Mutating a minibinder against a 4-vinyl reductase 4VR domain-containing protein

The target is a 4-vinyl reductase 4VR domain-containing protein.

Target sequence: MNHQERKVKGTFLIALAMIINHRKDIDWAGQSELTEQDLKRIKERILASAWYELDFFERMGDAVYKLVGGARPEGAYEFGEGIMWRILSDVYKSSLLKGNPQEALTRFSQLYHGIFFNTGKAEFQPTDSGGIFTIADPYGIPTQESFGYMIKSLLAKIVRENQGKNVQVVCEQEDKFKTEKLNSISYQISWE

Starting binder sequence: NVDDLTEEEIEALREEVEKNGGDGDAFMGKVFDQAFKIIDKMMKKAIKKEGIDPDKDLDKKLEVFEQILQQVFDKLREILEEWEAKQ

Backbone model:
């Protein structure tokens, strides 16, 4: 599979598209990697059930992270646990609301390849009171900085919504998000 | 097909935009919160009405979600444009 064959489900693009369409005060073409053709597609229509080029998702995610989220982890956290969680829970409720954090995290990992992306994979390895959640893609993690932080917040949110208390998610690779191409990111998750 | 937005739901969007359309929140928090409340309600109604199996019918759920999301956010965009024109 080459880079241009990597795809993402439109579900991940819709919230980004709505933010971009709303923030007309931002010079998207001049201050981001979004092309005029990208902006035309975003303005016209993004379909939740369609597959889109991963590069398009990466340009959208990077633009929103930098220009709306302030290029800070907190912006990605707010997007992930707020907007993205609402979208994912509306569609995948039976997989993501199990009343058990380990089961929900396992189900979330199972949605990654084939439902969210046609590339990469995720897995969850449970431990006594937590586990290790890993995302991996031999062609690199898409938009690794913003996506890496967004996934961190989503994992915490999934645990909280499934009766886990005092959740902590630790990623020791965060210092590498800006400096190295990562083919995997692992999160150590624990709750009370 | 899913039911259309009700006049009451449209008015709830207008009221939220009137209060918070110029909000400096990075992700339009309160406006999006109201939109997602309506989306959540419409999703629950559509799943029940169409007899969608939440465990087995993921493609149907996505199609319904797409229709609802587009309807709500097309209306929100229209309301925001009207609000901006008055500023």
């Amino acid at each position: 599979m080459n880079h241009q064959e990597r795809k993402v489900k439109g579900t991940f693009l819709i919230a980004l598209a709505m933010i971009i369409n709303h923030r007309k005060d931002i010079d998207w073409a001049g201050q981001s990697e979004l092309t005029e053709q990208d902006l035309k597609r975003i303005k016209e229509r993004i379909l939740a059930s369609a597959w889109y080029e991963l590069d398009f998702f990466e340009r959208m995610g990077d633009a929103v992270y930098k220009l709306v989220g302030g290029a800070r982890p907190e912006g990605a956290y707010e997007f992930g646990e707020g907007i993205m969680w609402r979208i994912l829970s509306d569609v995948y409720k039976s997989s993501l609301l199990k009343g058990n954090p380990q089961e929900a995290l396992t189900r979330f990992s199972q949605l990654y390849h084939g439902i969210f992306f046609n590339t990469g994979k995720a897995e969850f390895q449970p431990t006594d009171s937590g586990g290790i959640f890993t995302i991996a893609d031999p062609y690199g993690i898409p938009t690794q900085e913003s996506f890496g932080y967004m996934i961190k917040s989503l994992l915490a949110k999934i645990v909280r919504e499934n009766q886990g208390k005092n959740v902590q998610v630790v990623c020791e690779q965060e210092d590498k998000f800006k400096t190295e191409k990562l083919n995997s990111i692992s999160y150590q998750i624990s709750w009370e | 097909n899913v039911d259309d937005l009700t006049e009451e739901e449209i008015e709830a969007l207008r009221e939220e935009v009137e209060k918070n359309g110029g909000d400096g929140d990075a992700f339009m928090g309160k406006v999006f919160d109201q939109a997602f409340k309506i989306i959540d309600k419409m999703m629950k109604k559509a799943i029940k009405k169409e007899g969608i199996d939440p465990d087995k019918d993921l493609d149907k759920k996505l199609e319904v979600f797409e229709q609802i999301l587009q309807q709500v956010f097309d209306k929100l965009r229209e309301i925001l444009e009207e609000w901006e024109a008055k500023q």

All structures and outcomes here are computed predictions, and real binding may differ.

The first design makes two mutations in the binder's third helix, Leu58Pro and Leu69Phe. Leu58 rests against target Tyr92, and Leu69 against target Ile14. The variant is predicted to leave the binder better able to bind the target, and both mutations are kept. Pro58 has no lasting contact, while Phe69 reaches target Ile87 as well as Ile14. The larger ring probably fills this hydrophobic patch better, though its effect cannot be separated from the proline's.

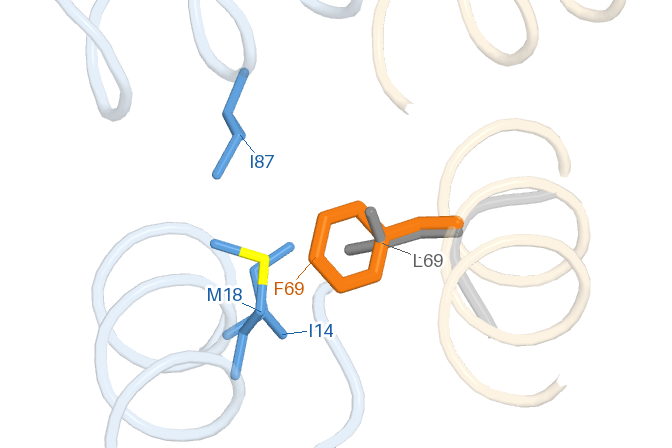
Leu69Phe beside target Ile14, Met18 and Ile87, with the old side chain gray, the new one orange and target residues blue. These views use one predicted model apiece and draw its polar contacts as dashes; some don't hold up in repeat predictions, and the text doesn't count them.

Phe73Trp enlarges a third-helix ring that lies against target Met18. With it introduced, the predicted affinity of the binder for the target falls, so Phe73 stays. The tryptophan still meets only Met18, suggesting that its extra bulk has to be accommodated without any new partner in return.

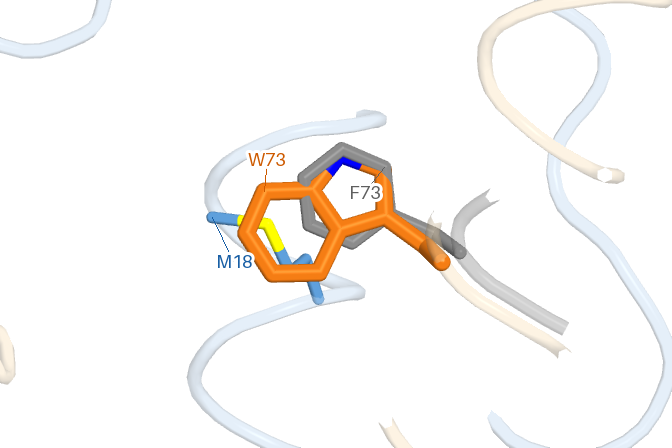
Phe73Trp next to target Met18.

The next design pairs Met43Asn with Phe73Ile. Met43, in the binder's second helix, grazes target Asp90, and Phe73 contacts target Met18. When the pair is introduced into the best design so far, modelled binding holds steady, and neither is kept. Asn43 sits more firmly against Asp90, and Ile73 retains Met18. A smaller hydrophobic residue may suffice at 73, unless the two mutations offset each other.

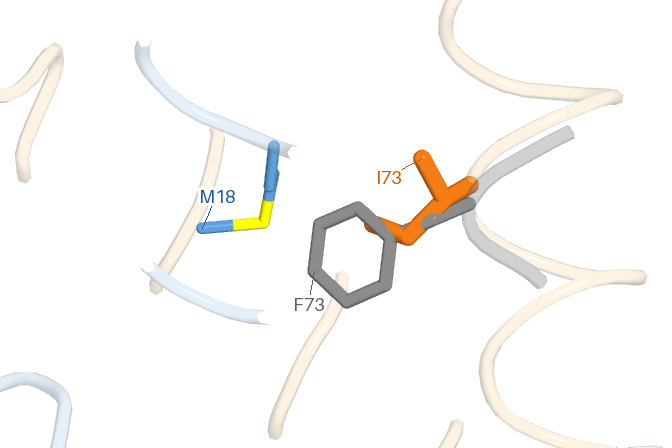
Phe73Ile next to target Met18.

Ile39Met alters a second-helix residue that just reaches target Asp90. This variant is expected to be less able to bind the target and is dropped. Methionine makes the same marginal contact, so the contacts do not explain the loss.

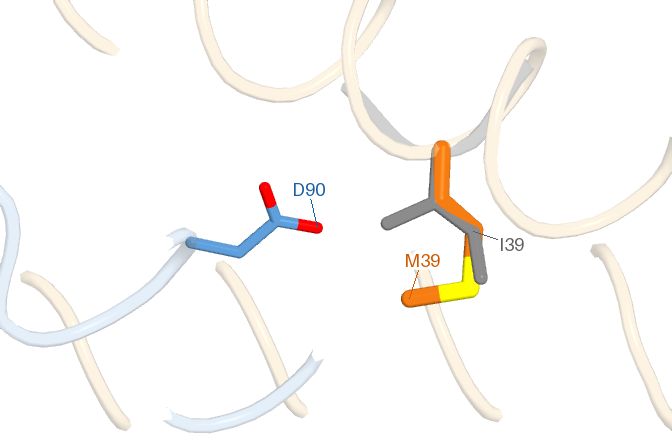
Ile39Met near target Asp90.

Glu63Lys reverses the charge of a third-helix residue with no stable target contact. With it introduced, computed affinity rises, and the mutation is carried forward. Lys63 lies against Ser49 in a target loop, and binder Glu66 gains a hydrogen bond to that serine's backbone. Together these may seat the helix better against the loop.

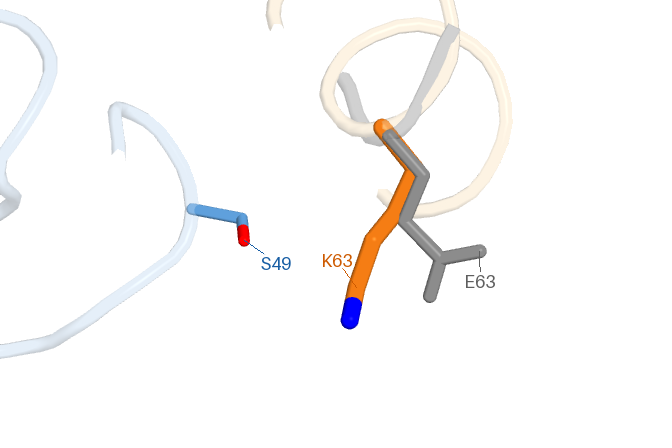
Glu63Lys beside target Ser49.

Phe27His and Phe65Asn come together. In the binder's second helix, Phe27 sits among target Ile19, Val68, Gly69, Gly75, Glu78, Phe79 and Ile83. In the third, Phe65 covers target Ile14, Ile87, Asp90 and Val91. When both mutations enter the best design so far, predicted binding declines sharply, and they are discarded. The binder can no longer be placed reliably on the target, so there are no new contacts to interpret. Putting polar groups into two largely hydrophobic sites is the likely cause, though either mutation could dominate.

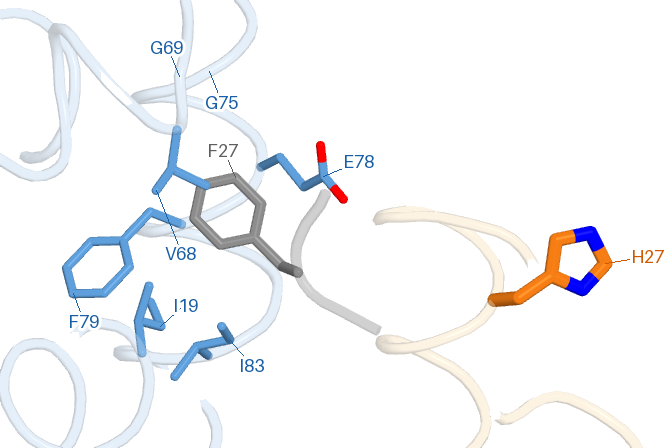
Phe27His, with the variant laid onto the earlier design's pose, among target Ile19, Val68, Glu78, Phe79 and Ile83.

Another design combines Asp25Tyr, Phe65Tyr and Phe73Ile. Asp25, in a binder loop, lies near the like charge of target Glu78. Phe65 contacts target Ile14, Ile87, Asp90 and Val91, and Phe73 meets target Met18. The variant is predicted to leave the binder less able to bind and is set aside. The binder shifts, and Tyr25 occupies much of the site that held binder Phe27, which moves toward target His22. Tyr65 hydrogen bonds to Asp90 but loses both isoleucines, while Ile73 touches Ile14 and Met18. The rearrangement may cost more than the new contacts supply.

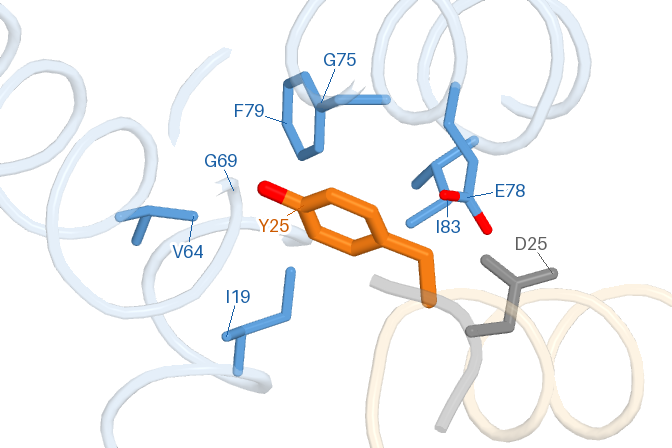
Asp25Tyr, with the old binder laid onto the new pose, among target Ile19, Val64, Glu78, Phe79 and Ile83.

Phe32Arg, Phe36Ile and Pro54Glu are tried as a group. On the binder's second helix, Phe32 touches target Met18, and Phe36 touches target Ile83, Arg86 and Ile87. Pro54, in a binder loop, brushes target Ser94. With these mutations introduced, modelled affinity falls, and the design is not adopted. Arg32 forms a salt bridge with target Glu78, and Glu54 hydrogen bonds to Ser94. However, Ile36 keeps only Arg86, and binder Asp33 loses its salt bridge to that arginine. Reduced hydrophobic contact along the second helix plausibly outweighs the polar gains.

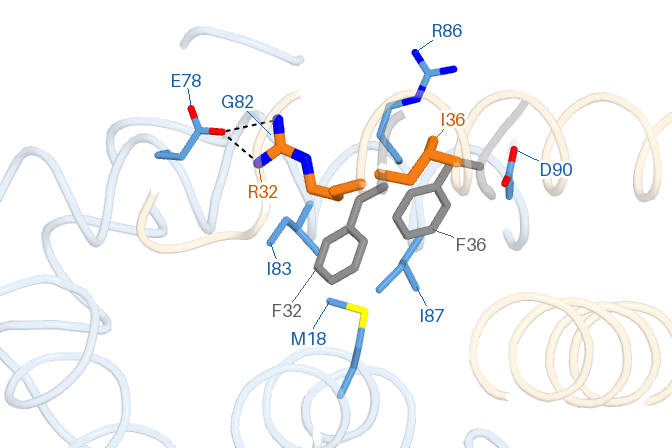
Phe36Ile and Phe32Arg near target Met18, Glu78, Ile83, Arg86 and Ile87.

Asp55Leu is paired with Arg77His. Binder loop residue Asp55 hydrogen bonds to target Ser94, while Arg77, in the third helix, touches target Asn21 and lies near the positive target Lys24. When the pair is introduced into the best design so far, predicted binding holds steady, and neither is retained. Leu55 rests on Ser94 without the hydrogen bond, and His77 only skims Lys24. Relief of charge repulsion may balance the lost bond.

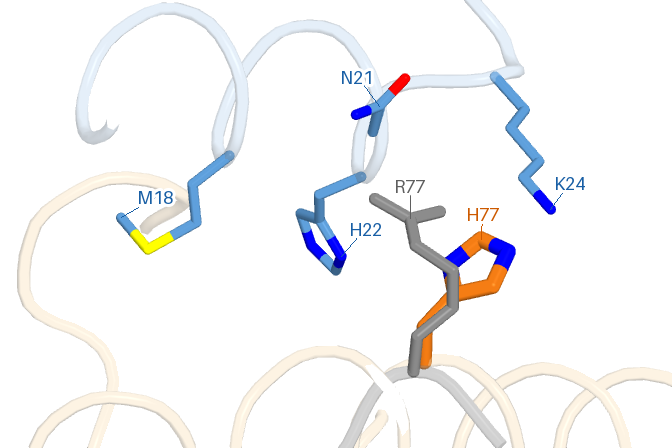
Arg77His near target Met18, Asn21, His22 and Lys24.

Pro54Glu now comes alone, replacing the proline that lightly touches target Ser94. This variant is expected to be better able to bind the target and is kept. Glu54 contacts target Tyr92 and hydrogen bonds to the backbone of target Lys93 and Ser94, as well as to the serine's side chain. Binder Asp55 also gains a salt bridge with target Arg107. The carboxylate seems to secure the loop in a way proline cannot, which suggests that the earlier triple mutant suffered from its changes at 32, 36 or both.

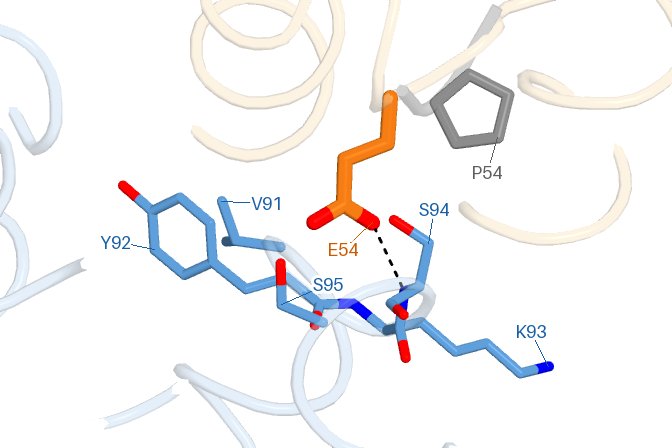
Pro54Glu beside the target stretch from Val91 to Ser95.

Arg77Lys preserves the charge of a binder residue in faint contact with target Asn21. With it introduced, computed affinity holds steady, and Arg77 stays. The lysine has no persistent partner, which fits a position that contributes little in this pose.

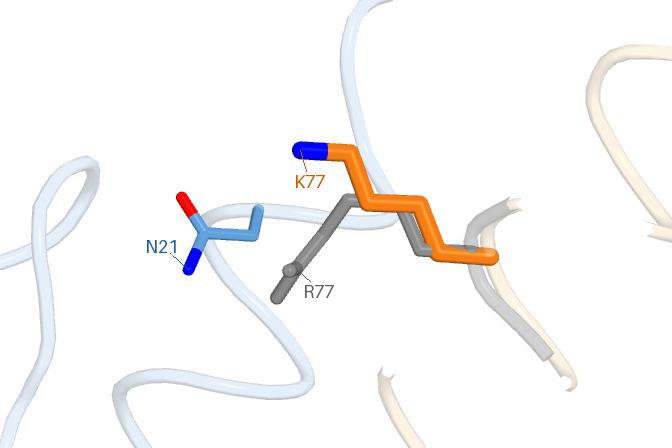
Arg77Lys near target Asn21.

Phe36Leu and Phe65Gln replace two binder rings that share target Ile87. Phe36 also touches target Met18, Ile83 and Arg86, and Phe65 touches target Ile14, Asp90 and Val91. When both mutations enter the best design so far, modelled binding declines steeply, and they are dropped. Leu36 holds only Arg86 and Ile87, and Gln65 trades all the ring's contacts for a hydrogen bond to the Asp90 backbone. That bond is probably poor compensation for the nonpolar contact lost at the two positions.

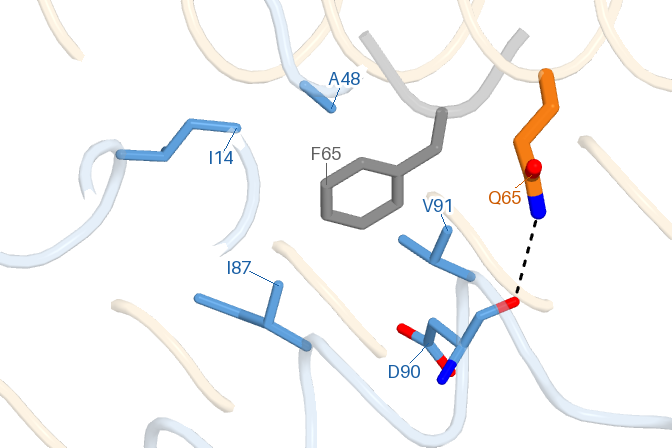
Phe65Gln among target Ile14, Ala48, Ile87, Asp90 and Val91.

Phe32Gln puts an amide where a binder ring contacts target Met18 and His22. The variant is predicted to leave the binder just as able to bind, and it is not carried forward. Gln32 keeps both partners and adds a hydrogen bond to His22. This partly polar site apparently does not require an aromatic ring.

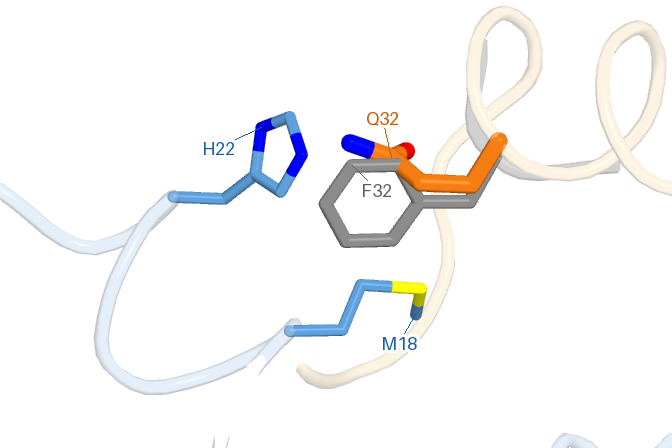
Phe32Gln beside target Met18 and His22.

Ala26Lys comes with Glu81Asp. Ala26, in the binder's second helix, grazes target Arg23 and Val68, and Glu81, in the third, forms a salt bridge with target Lys24. With both introduced, expected affinity is about unchanged, and neither is kept. Lys26 finds no regular partner, and the shorter Asp81 still reaches Lys24. Losing only marginal contacts at 26 while preserving the charge pair may explain the result, although binder Phe27 also changes neighbours.

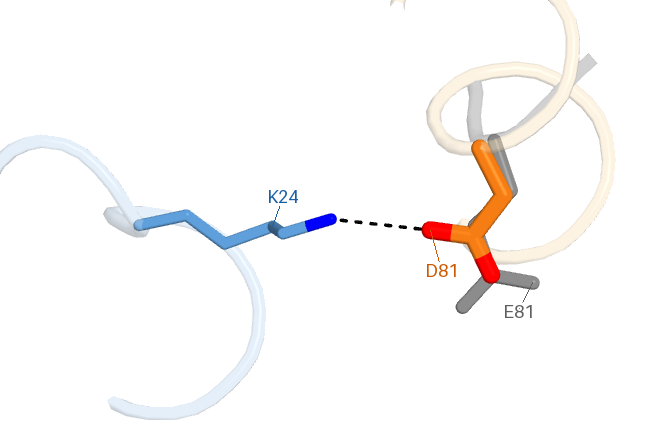
Glu81Asp beside target Lys24.

Phe36Tyr adds a hydroxyl to the binder ring lying against target Met18, Ile83, Arg86 and Ile87. When it is introduced into the best design so far, predicted binding declines, so Phe36 stays. Tyr36 loses Met18 and Ile83, and binder Asp40 loses a salt bridge to Arg86. The hydroxyl probably suits this hydrophobic spot poorly and displaces the ring.

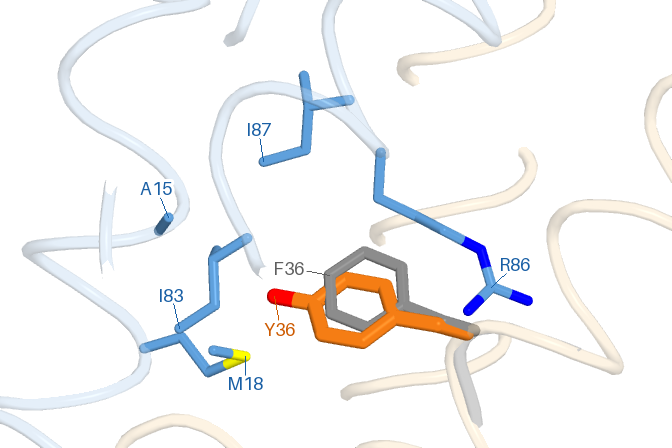
Phe36Tyr among target Ala15, Met18, Ile83, Arg86 and Ile87.

Val17Ile, Asp40Glu and Leu62Phe change one residue in each binder helix. Val17 has no consistent target contact, Asp40 pairs with target Arg86 near the like-charged target Asp90, and Leu62 touches target Ala48, Ser49 and Val91. The variant is computed to be better able to bind the target, and all three are kept. Ile17 remains without a partner, and Glu40 loses the salt bridge. Phe62 keeps Val91 and exchanges its other neighbours for target Ile115 and Phe116. This more hydrophobic setting is a plausible source of the gain, but no design tests it alone.

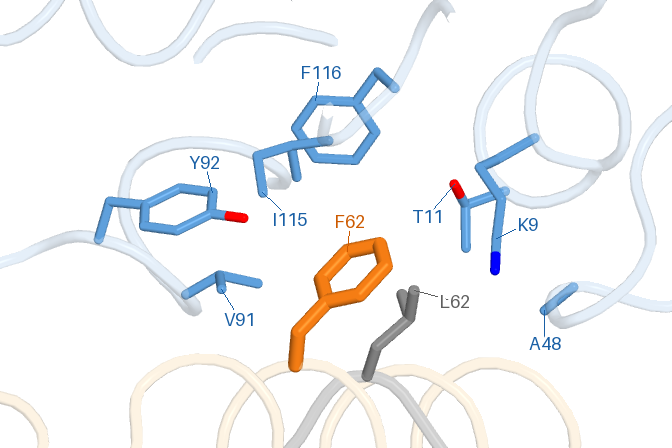
Leu62Phe near target Lys9, Ala48, Val91, Ile115 and Phe116.

Gly21Ala, Ala26Ser and Lys61Val are introduced together. Binder loop residue Gly21 hydrogen bonds through its backbone to target His22, and Ala26 skims target Ile19, Arg23 and Val68. Lys61, in the third helix, touches target Val91 and hydrogen bonds to its backbone. With these mutations, predicted affinity rises, and all are retained. Ala21 and Ser26 make no lasting contacts, while Val61 keeps a nonpolar contact with Val91. Binder Glu40 now pairs with target Arg86, and binder Asp25 is no longer close to target Glu78. The benefit may come from such indirect adjustments and cannot be assigned to one mutation.

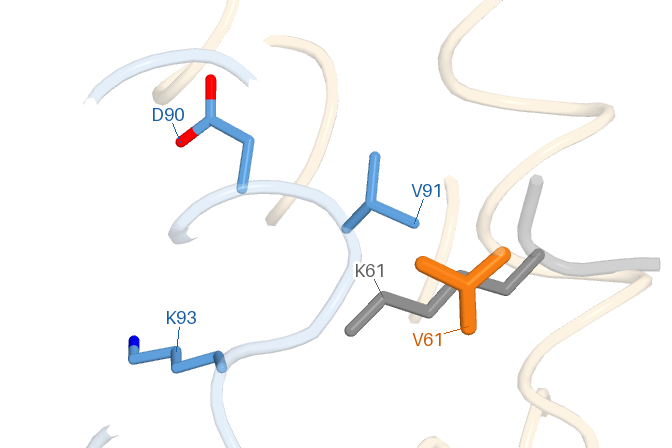
Lys61Val near target Asp90, Val91 and Lys93.

This last design is the best overall, with a confidently modelled interface and far better predicted binding than the start. It carries Val17Ile, Gly21Ala, Ala26Ser, Asp40Glu, Pro54Glu, Leu58Pro, Lys61Val, Leu62Phe, Glu63Lys and Leu69Phe.

Final binder sequence: NVDDLTEEEIEALREEIEKNAGDGDSFMGKVFDQAFKIIEKMMKKAIKKEGIDEDKDPDKVFKVFEQIFQQVFDKLREILEEWEAKQ

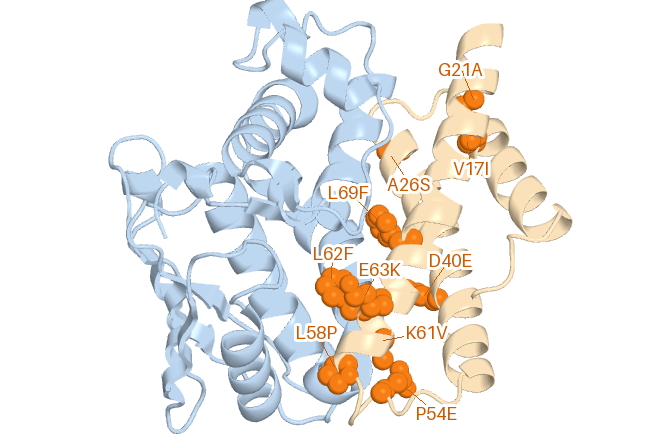
The whole final complex, with the target pale blue, the binder pale orange and side chains that differ from the start as orange spheres.

The predictions favor a binder with a broad hydrophobic face over target Ile14, Met18, Ile83, Ile87 and Val91. Phenylalanines at binder positions 36, 65 and 73 supply much of it, and designs that add phenylalanine at 62 and 69 fare better, each alongside other mutations. Position 32 accepts glutamine, and 73 may accept isoleucine. The role of binder Phe27 is less certain, since it starts in a hydrophobic pocket but ends against only target His22.

Around that face, the predictions favor complementary polar groups. In the final model, binder Asp33 and Glu40 pair with target Arg86, while binder Glu66, Asp74 and Glu84 pair with target Lys9, Arg45 and Lys24, respectively. Glutamate at binder position 54 and lysine at 63 each improve predicted binding alone, although their contacts are not evident in the final interface.

The predictions argue against tyrosine at binder position 36, tryptophan at 73 and methionine at 39. Every design that shrinks Phe36 or makes Phe65 more polar also fares worse, always in combination with other mutations, so the favored course is to keep these rings and place new hydrogen bonds at the rim of the interface.